# Substitutions in a minibinder against DsrE

The target is the sulfur reduction protein DsrE from Acidithiobacillus.

Target sequence: MQPTEDAEEKNILIIATSGPSTPHRCAPPFYLASVLTSMEHTVNMFFTMEGVKLMERGIPEHFSAMPGGQNIMGFIRAAKMAGVNMYVCKAALPGYGVSEDRLLPEINGIASAGDLARMITSCDQLLSL

Starting binder, the first template: QNFEEMQKEFAKIAERALSGGITEEEAREAFEEMAKDYPEDVKEMFGMDPEDFMDMMIEMLFN

Here is the predicted structure of the unmutated complex.
Amino acid sequence: MQPTEDAEEKNILIIATSGPSTPHRCAPPFYLASVLTSMEHTVNMFFTMEGVKLMERGIPEHFSAMPGGQNIMGFIRAAKMAGVNMYVCKAALPGYGVSEDRLLPEINGIASAGDLARMITSCDQLLSL
Amino acid sequence: QNFEEMQKEFAKIAERALSGGITEEEAREAFEEMAKDYPEDVKEMFGMDPEDFMDMMIEMLFN
Repeated sequence: MQPTEDAEEKNILIIATSGPSTPHRCAPPFYLASVLTSMEHTVNMFFTMEGVKLMERGIPEHFSAMPGGQNIMGFIRAAKMAGVNMYVCKAALPGYGVSEDRLLPEINGIASAGDLARMITSCDQLLSL
Repeated sequence: QNFEEMQKEFAKIAERALSGGITEEEAREAFEEMAKDYPEDVKEMFGMDPEDFMDMMIEMLFN
């Protein structure tokens, strides 16, 4: 497990709802998550709504905020390397045409609404974009 | 170098915001100053102007 709890360490939940239709909103949550993990916080990202598309094979590899810039997959890998945990909303997958077998290996799991409710009620800080 | 310095400044602001040691307006000013010093890094990494970057960070940290 990443860092054990100290008085200052927080359990942070980031709910990420943005996807390819709003490209400028997709990278900042990963960057913030990576920075917060480097500061010894436990960070869980929960992808729902269009955000589930970011976790589909073939999307983040060919999608960037800027031509020639870092694609979203680069941000995902950096967050994973930093120790960020990533969960995908099960309920959102059908509506966005994403099947479970096409999800990135970087995810930690597929989460239900009940899982999300437990994450919300147990976190110290809730962030959303 | 400059990229590392941007990340250090970002981390300081984020930690103060999470601990409640800074108001939304103070955080907005701090992010604005940070992003102004690194506009090419913000644009290249995130595909946005520094003002848009700051708006998104504030949205995440205070809303």

All structures and binding outcomes here are predictions, with no experimental measurements behind them.

## Tyrosine in place of Glu44, isoleucine in place of Met60

Problem: How do these substitutions in helices 3 and 4 fare?

Solution: Predicted binding is reduced, and the mutant has no reliable pose. In the template, Glu44 only grazes target Met66, while Met60 nestles among target Ile14, Pro29, Leu32 and Leu129. Branched isoleucine may fit there less well than flexible methionine.

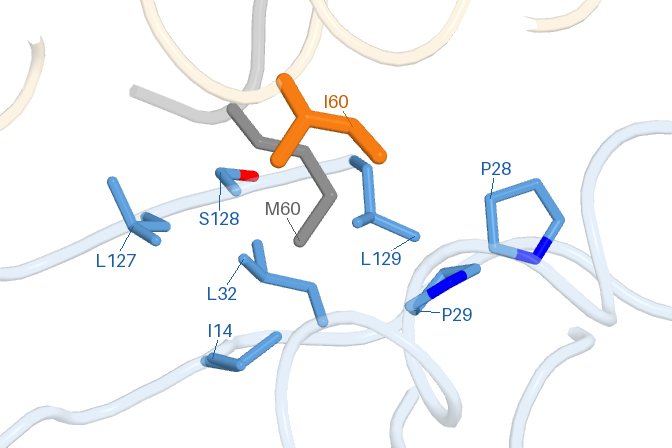
Isoleucine (new, orange) in place of Met60 (old, gray), near target Ile14, Pro29, Leu32 and Leu129 (blue). Here and below, any dashes link polar atoms that lie close in one sampled model; a bond that most other predictions lack is treated as absent in the text.

## Serine in place of Glu59, isoleucine in place of Met60

Problem: What follows from changing these helix 4 neighbors?

Solution: The pair reduces predicted binding and leaves the pose uncertain. Glu59 touches target Leu129 and forms a salt bridge with target Arg25, which neutral serine cannot do. Either substitution could be responsible.

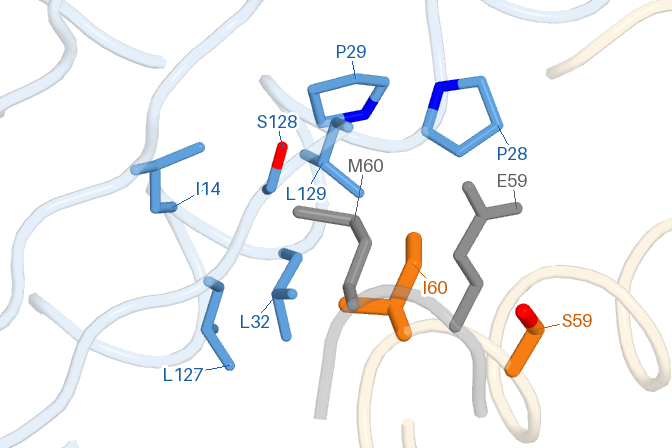
Serine and isoleucine in place of Glu59 and Met60, near target Pro29, Leu32 and Leu129.

## Valine in place of Phe10

Problem: What does a smaller hydrophobic residue do in helix 1?

Solution: Predicted binding is improved, and this mutant becomes the template. Valine keeps phenylalanine's contacts with target Tyr31 and Val35 but gives up Leu32, which binder Leu61 now reaches. Binder Gln7 shifts from target Tyr31 to Val35, and binder Met60 trades target Ile14 for Pro28. Removing the ring may let the helices settle more comfortably.

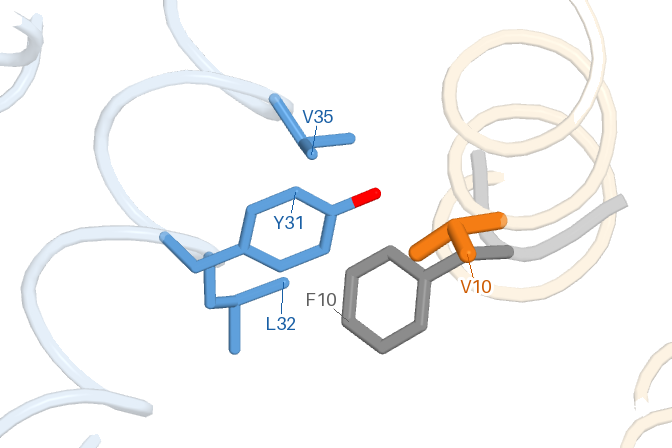
Valine in place of Phe10, beside target Tyr31, Leu32 and Val35.

## Tryptophan in place of Glu15, threonine in place of Phe46

Problem: What if helix 1 gains an aromatic residue and helix 3 loses one?

Solution: Predicted binding is greatly reduced, with no dependable pose. Glu15 lies against target Ala7 and Met39, and binder Phe46 against target Ala27, Tyr31 and Phe75. Threonine is probably too small and polar for that aromatic patch, though tryptophan may also hurt.

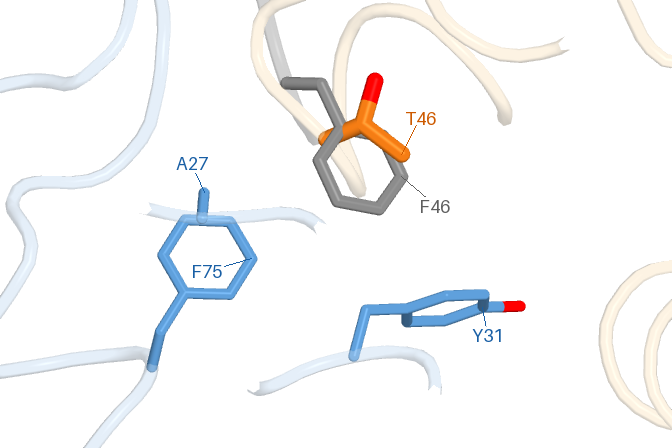
Threonine in place of Phe46, overlaid on the template's pose near target Ala27, Tyr31 and Phe75.

## Alanine in place of Lys43, valine in place of Leu61

Problem: How does shortening side chains in helices 3 and 4 turn out?

Solution: It sharply reduces predicted binding. Lys43 has no consistent contact, and alanine merely brushes target Gly68 and Gly69. Valine loses leucine's hold on target Leu32. Binder Leu18, Met57 and Glu59 also lose packing, suggesting wider loosening.

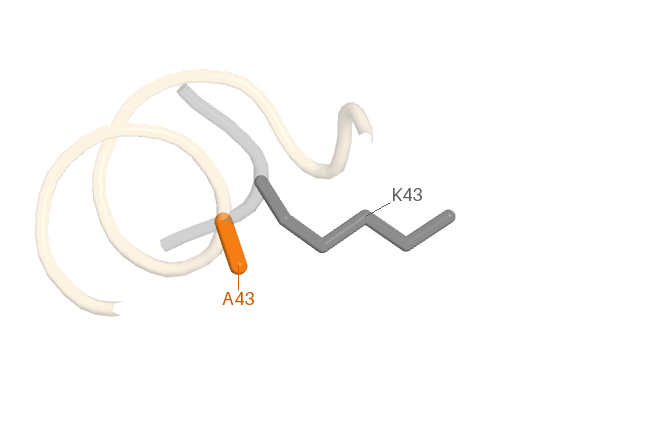
Alanine in place of Lys43, with no target residue close enough to draw.

## Phenylalanine in place of Val10, alanine in place of Met56

Problem: What comes of restoring helix 1's ring while trimming helix 4?

Solution: Predicted binding is reduced. Phenylalanine regains target Leu32 as binder Leu61 loses it. Alanine keeps methionine's contact with target Pro28 but misses His24 and Arg25. New packing by binder Leu18 and Met48 apparently does not compensate.

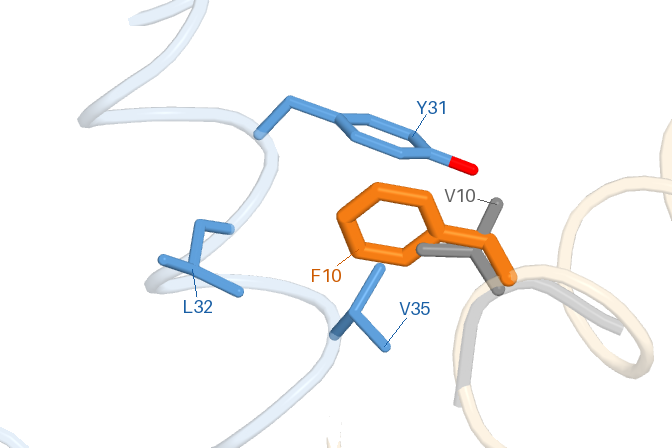
Phenylalanine in place of Val10, beside target Tyr31, Leu32 and Val35.

## Tyrosine in place of Glu15, histidine in place of Met60

Problem: How do polar rings fare in helices 1 and 4?

Solution: They greatly reduce predicted binding, and the mutant cannot be placed reliably. Glu15 meets target Ala7 and Met39, while binder Met60 sits among target Pro28, Pro29, Leu32 and Leu129. That nonpolar patch probably suits histidine poorly.

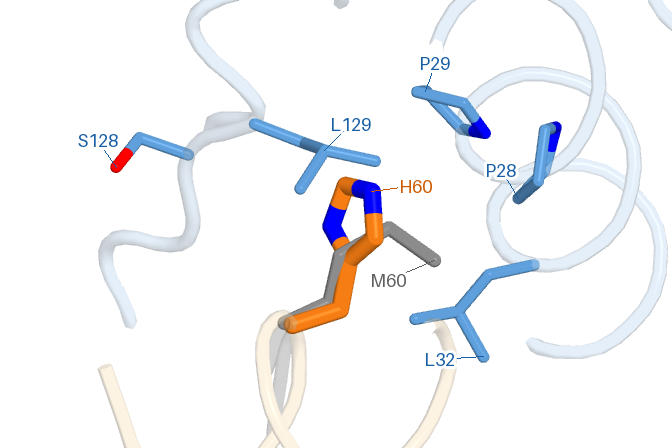
Histidine in place of Met60, overlaid on the template's pose near target Pro28, Pro29, Leu32 and Leu129.

## Valine in place of Gly47

Problem: What does adding a side chain do in the loop after helix 3?

Solution: Predicted binding is reduced. Glycine skims target Met66, Pro67 and Gly69. Valine packs against Met66 and Gly69, but binder Met45 loses target Phe75. The loop may need glycine's backbone freedom more than extra contact.

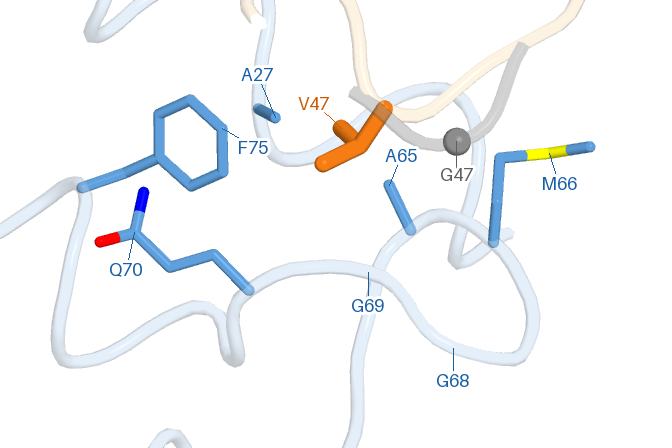
Valine in place of Gly47, near target Met66, Gly69 and Phe75.

## Proline in place of Glu59

Problem: How does proline fare in helix 4?

Solution: Predicted binding is strongly reduced, and no trustworthy pose emerges. Glutamate pairs with target Arg25 and rests on Leu129. Proline lacks both the charge and a backbone amide hydrogen, so it probably sacrifices the salt bridge and distorts the helix.

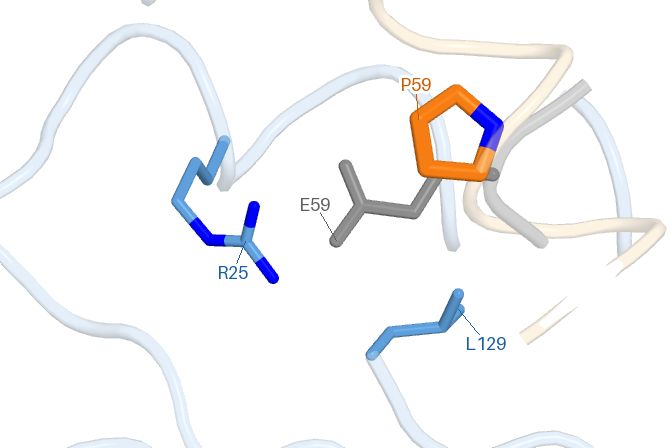
Proline in place of Glu59, near target Arg25 and Leu129.

## Tyrosine in place of Gly47, methionine in place of Glu59

Problem: What if the loop gains a ring and helix 4 loses a charge?

Solution: The result is much reduced predicted binding, with an uncertain pose. Methionine cannot reproduce the salt bridge to target Arg25, and tyrosine may crowd the target's Met66 loop, which glycine only skims.

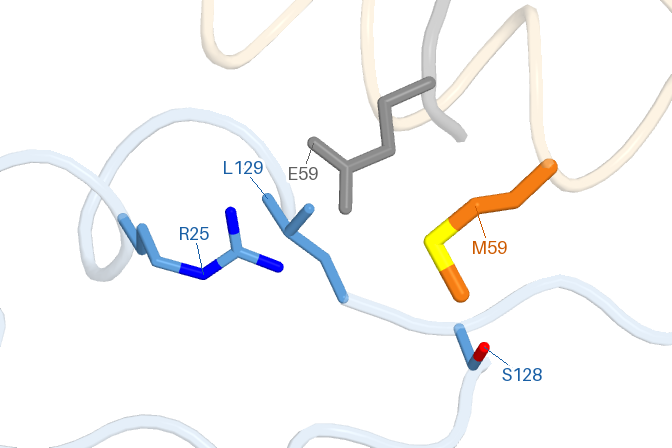
Methionine in place of Glu59, overlaid on the template's pose near target Arg25 and Leu129.

## Leucine in place of Glu15, methionine in place of Lys43

Problem: What happens when charged residues in helices 1 and 3 turn hydrophobic?

Solution: Predicted binding is greatly reduced, without a reliable pose. Glu15 touches target Ala7 and Met39, whereas binder Lys43 has no stable target partner. These contacts do not explain so large a loss.

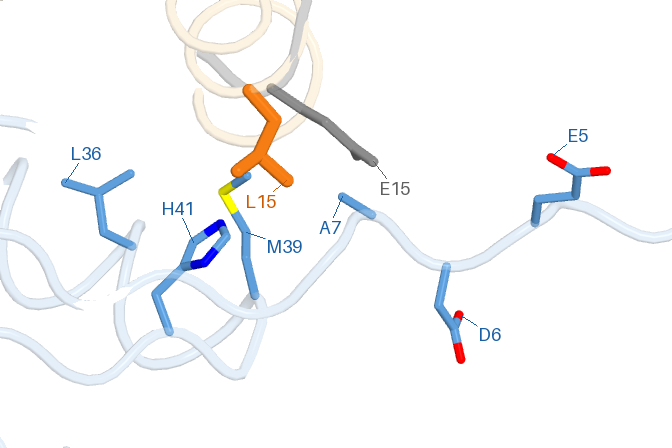
Leucine in place of Glu15, overlaid on the template's pose near target Ala7, Met39 and His41.

## Glycine in place of Ala14

Problem: What does removing a methyl group from helix 1 do?

Solution: It reduces predicted binding. Alanine lightly touches target Leu32, Leu36 and Met39, while glycine makes no lasting contact. Glycine's flexibility may also destabilize the helix.

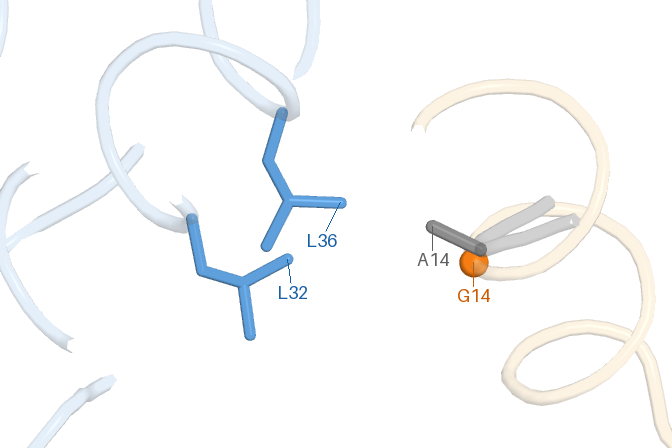
Glycine in place of Ala14, near target Leu32 and Leu36.

## Serine in place of Lys43, histidine in place of Met60

Problem: How do these polar residues fare in helices 3 and 4?

Solution: Predicted binding is sharply reduced, and the pose is unresolved. Lys43 has no steady contact to lose, so suspicion falls on histidine facing target Pro28, Pro29, Leu32 and Leu129, although its effect is not isolated.

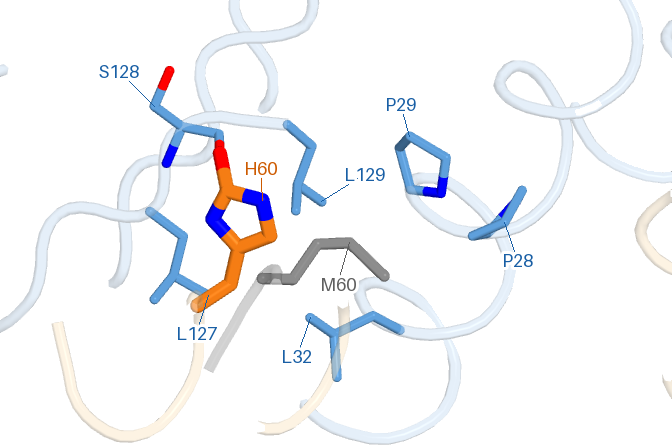
Histidine in place of Met60, near target Pro28, Pro29, Leu32 and Leu129.

## Tyrosine in place of Val10, asparagine in place of Gly47

Problem: What follows from enlarging residues in helix 1 and the loop?

Solution: This mutant has greatly reduced predicted binding and no dependable pose. Val10 fits against target Tyr31 and Val35, and binder Gly47 skirts the target's Met66 loop. Earlier mutants suggest that both positions prefer small residues.

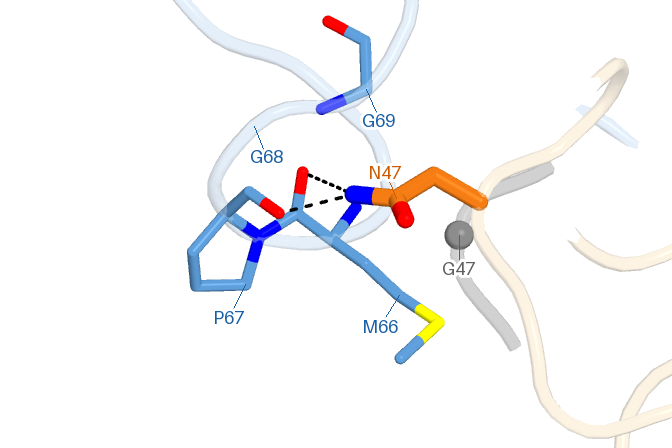
Asparagine in place of Gly47, near target Met66, Pro67, Gly68 and Gly69.

## Alanine in place of Gly20, tyrosine in place of Glu44

Problem: What if the loop after helix 1 gains a methyl group and helix 3 a ring?

Solution: Predicted binding is greatly improved, and both substitutions enter the template. Glutamate only grazes target Gly68 and Gly69, whereas tyrosine packs against Gly69 and Gln70, and its backbone hydrogen-bonds to Gln70's backbone. Binder Phe53 loses target Tyr31.

Binder position 20 makes no steady contact either way, but alanine may stiffen its loop, so neither substitution earns sole credit. Tyrosine's earlier poor showing may reflect the accompanying loss of Met60.

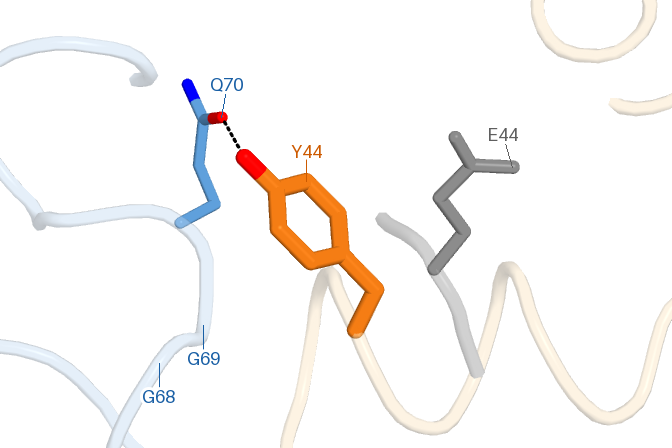
Tyrosine in place of Glu44, beside target Gly68, Gly69 and Gln70.

## Histidine in place of Lys43, leucine in place of Phe46

Problem: How does this pair in helix 3 perform?

Solution: Predicted binding is strongly reduced. Lys43 touches target Met66 in this template, as does histidine. Binder Phe46 spans target Ala27, Pro28, Tyr31 and Phe75, but leucine retains only Tyr31, and binder Met45 also loses target Phe75. An underfilled pocket is the likely cause, despite new packing by binder Met48, Phe53 and Met57.

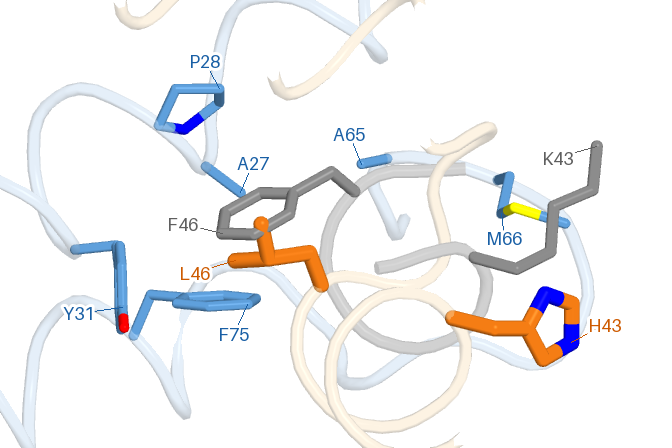
Histidine and leucine in place of Lys43 and Phe46, near target Tyr31, Met66 and Phe75.

## Lysine in place of Glu15, serine in place of Phe46

Problem: What comes of reversing a helix 1 charge and removing a helix 3 ring?

Solution: Together they greatly reduce predicted binding, leaving no reliable pose. Serine probably cannot fill phenylalanine's space between target Tyr31 and Phe75. The effect of lysine, where glutamate meets target Met39, cannot be separated out.

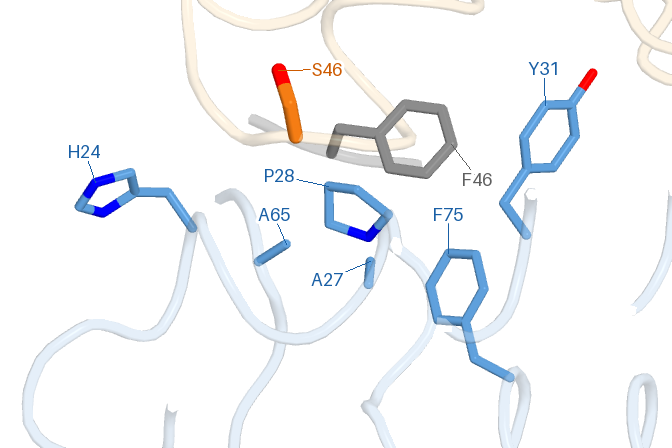
Serine in place of Phe46, near target Ala27, Pro28, Tyr31 and Phe75.

## Asparagine in place of Thr23

Problem: What does exchanging polar residues do in the loop after helix 1?

Solution: Predicted binding is essentially unchanged, and the template keeps threonine. Neither residue steadily contacts the target, which probably explains the tolerance.

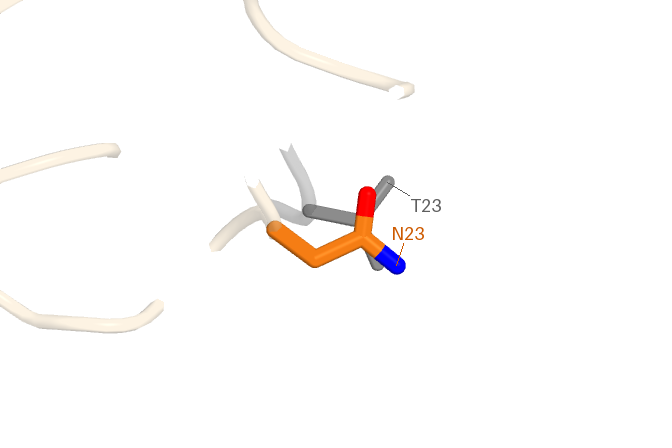
Asparagine in place of Thr23, with no target residue close enough to draw.

## Leucine in place of Met45, isoleucine in place of Met56

Problem: How do branched side chains fare at these sites in helices 3 and 4?

Solution: Predicted binding is improved, and both are kept. Leucine retains target Phe75 but loses Tyr31, while isoleucine retains target Pro28 and Leu129 but loses Arg25. The contacts do not explain the gain, though less flexible side chains may cost less to immobilize.

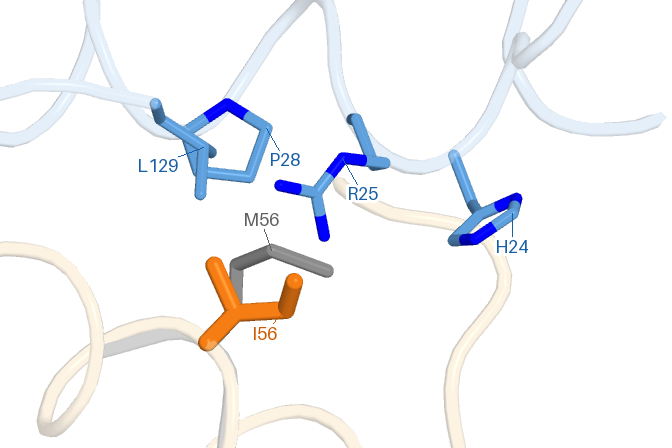
Isoleucine in place of Met56, near target His24, Arg25, Pro28 and Leu129.

## The final design and the target's preferences

The best design carries Val10, Ala20, Tyr44, Leu45 and Ile56. Its interface is confidently modelled, and predicted binding is greatly improved over the start.

Final sequence: QNFEEMQKEVAKIAERALSAGITEEEAREAFEEMAKDYPEDVKYLFGMDPEDFMDIMIEMLFN

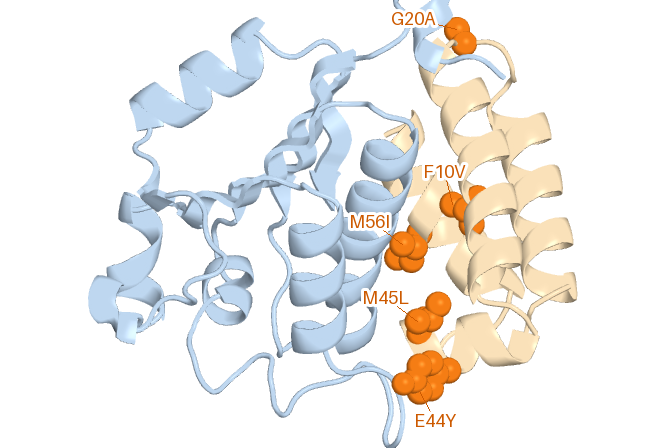
The final complex, with the target pale blue, the binder pale orange and substituted side chains as orange spheres.

The predictions favor a closely fitted hydrophobic core: aromatic Phe46 against target Tyr31 and Phe75, flexible Met60 against target Pro28, Pro29, Leu32 and Leu129, and compact Val10 against target Tyr31 and Val35, with binder Leu61 reaching target Leu32. Branched Leu45 and Ile56 are favored as a pair.

Around this core, they favor acidic Glu59 opposite target Arg25, Glu15 beside target Met39 and His41, and Tyr44, introduced with Ala20, against target Gly69 and Gln70.

Single substitutions in the binder argue against phenylalanine at 10, glycine at 14, valine at 47 and proline at 59. Paired substitutions suggest, less certainly, that a design should avoid shrinking Phe46 or Leu61 and avoid replacing Glu15, Lys43 or Met60.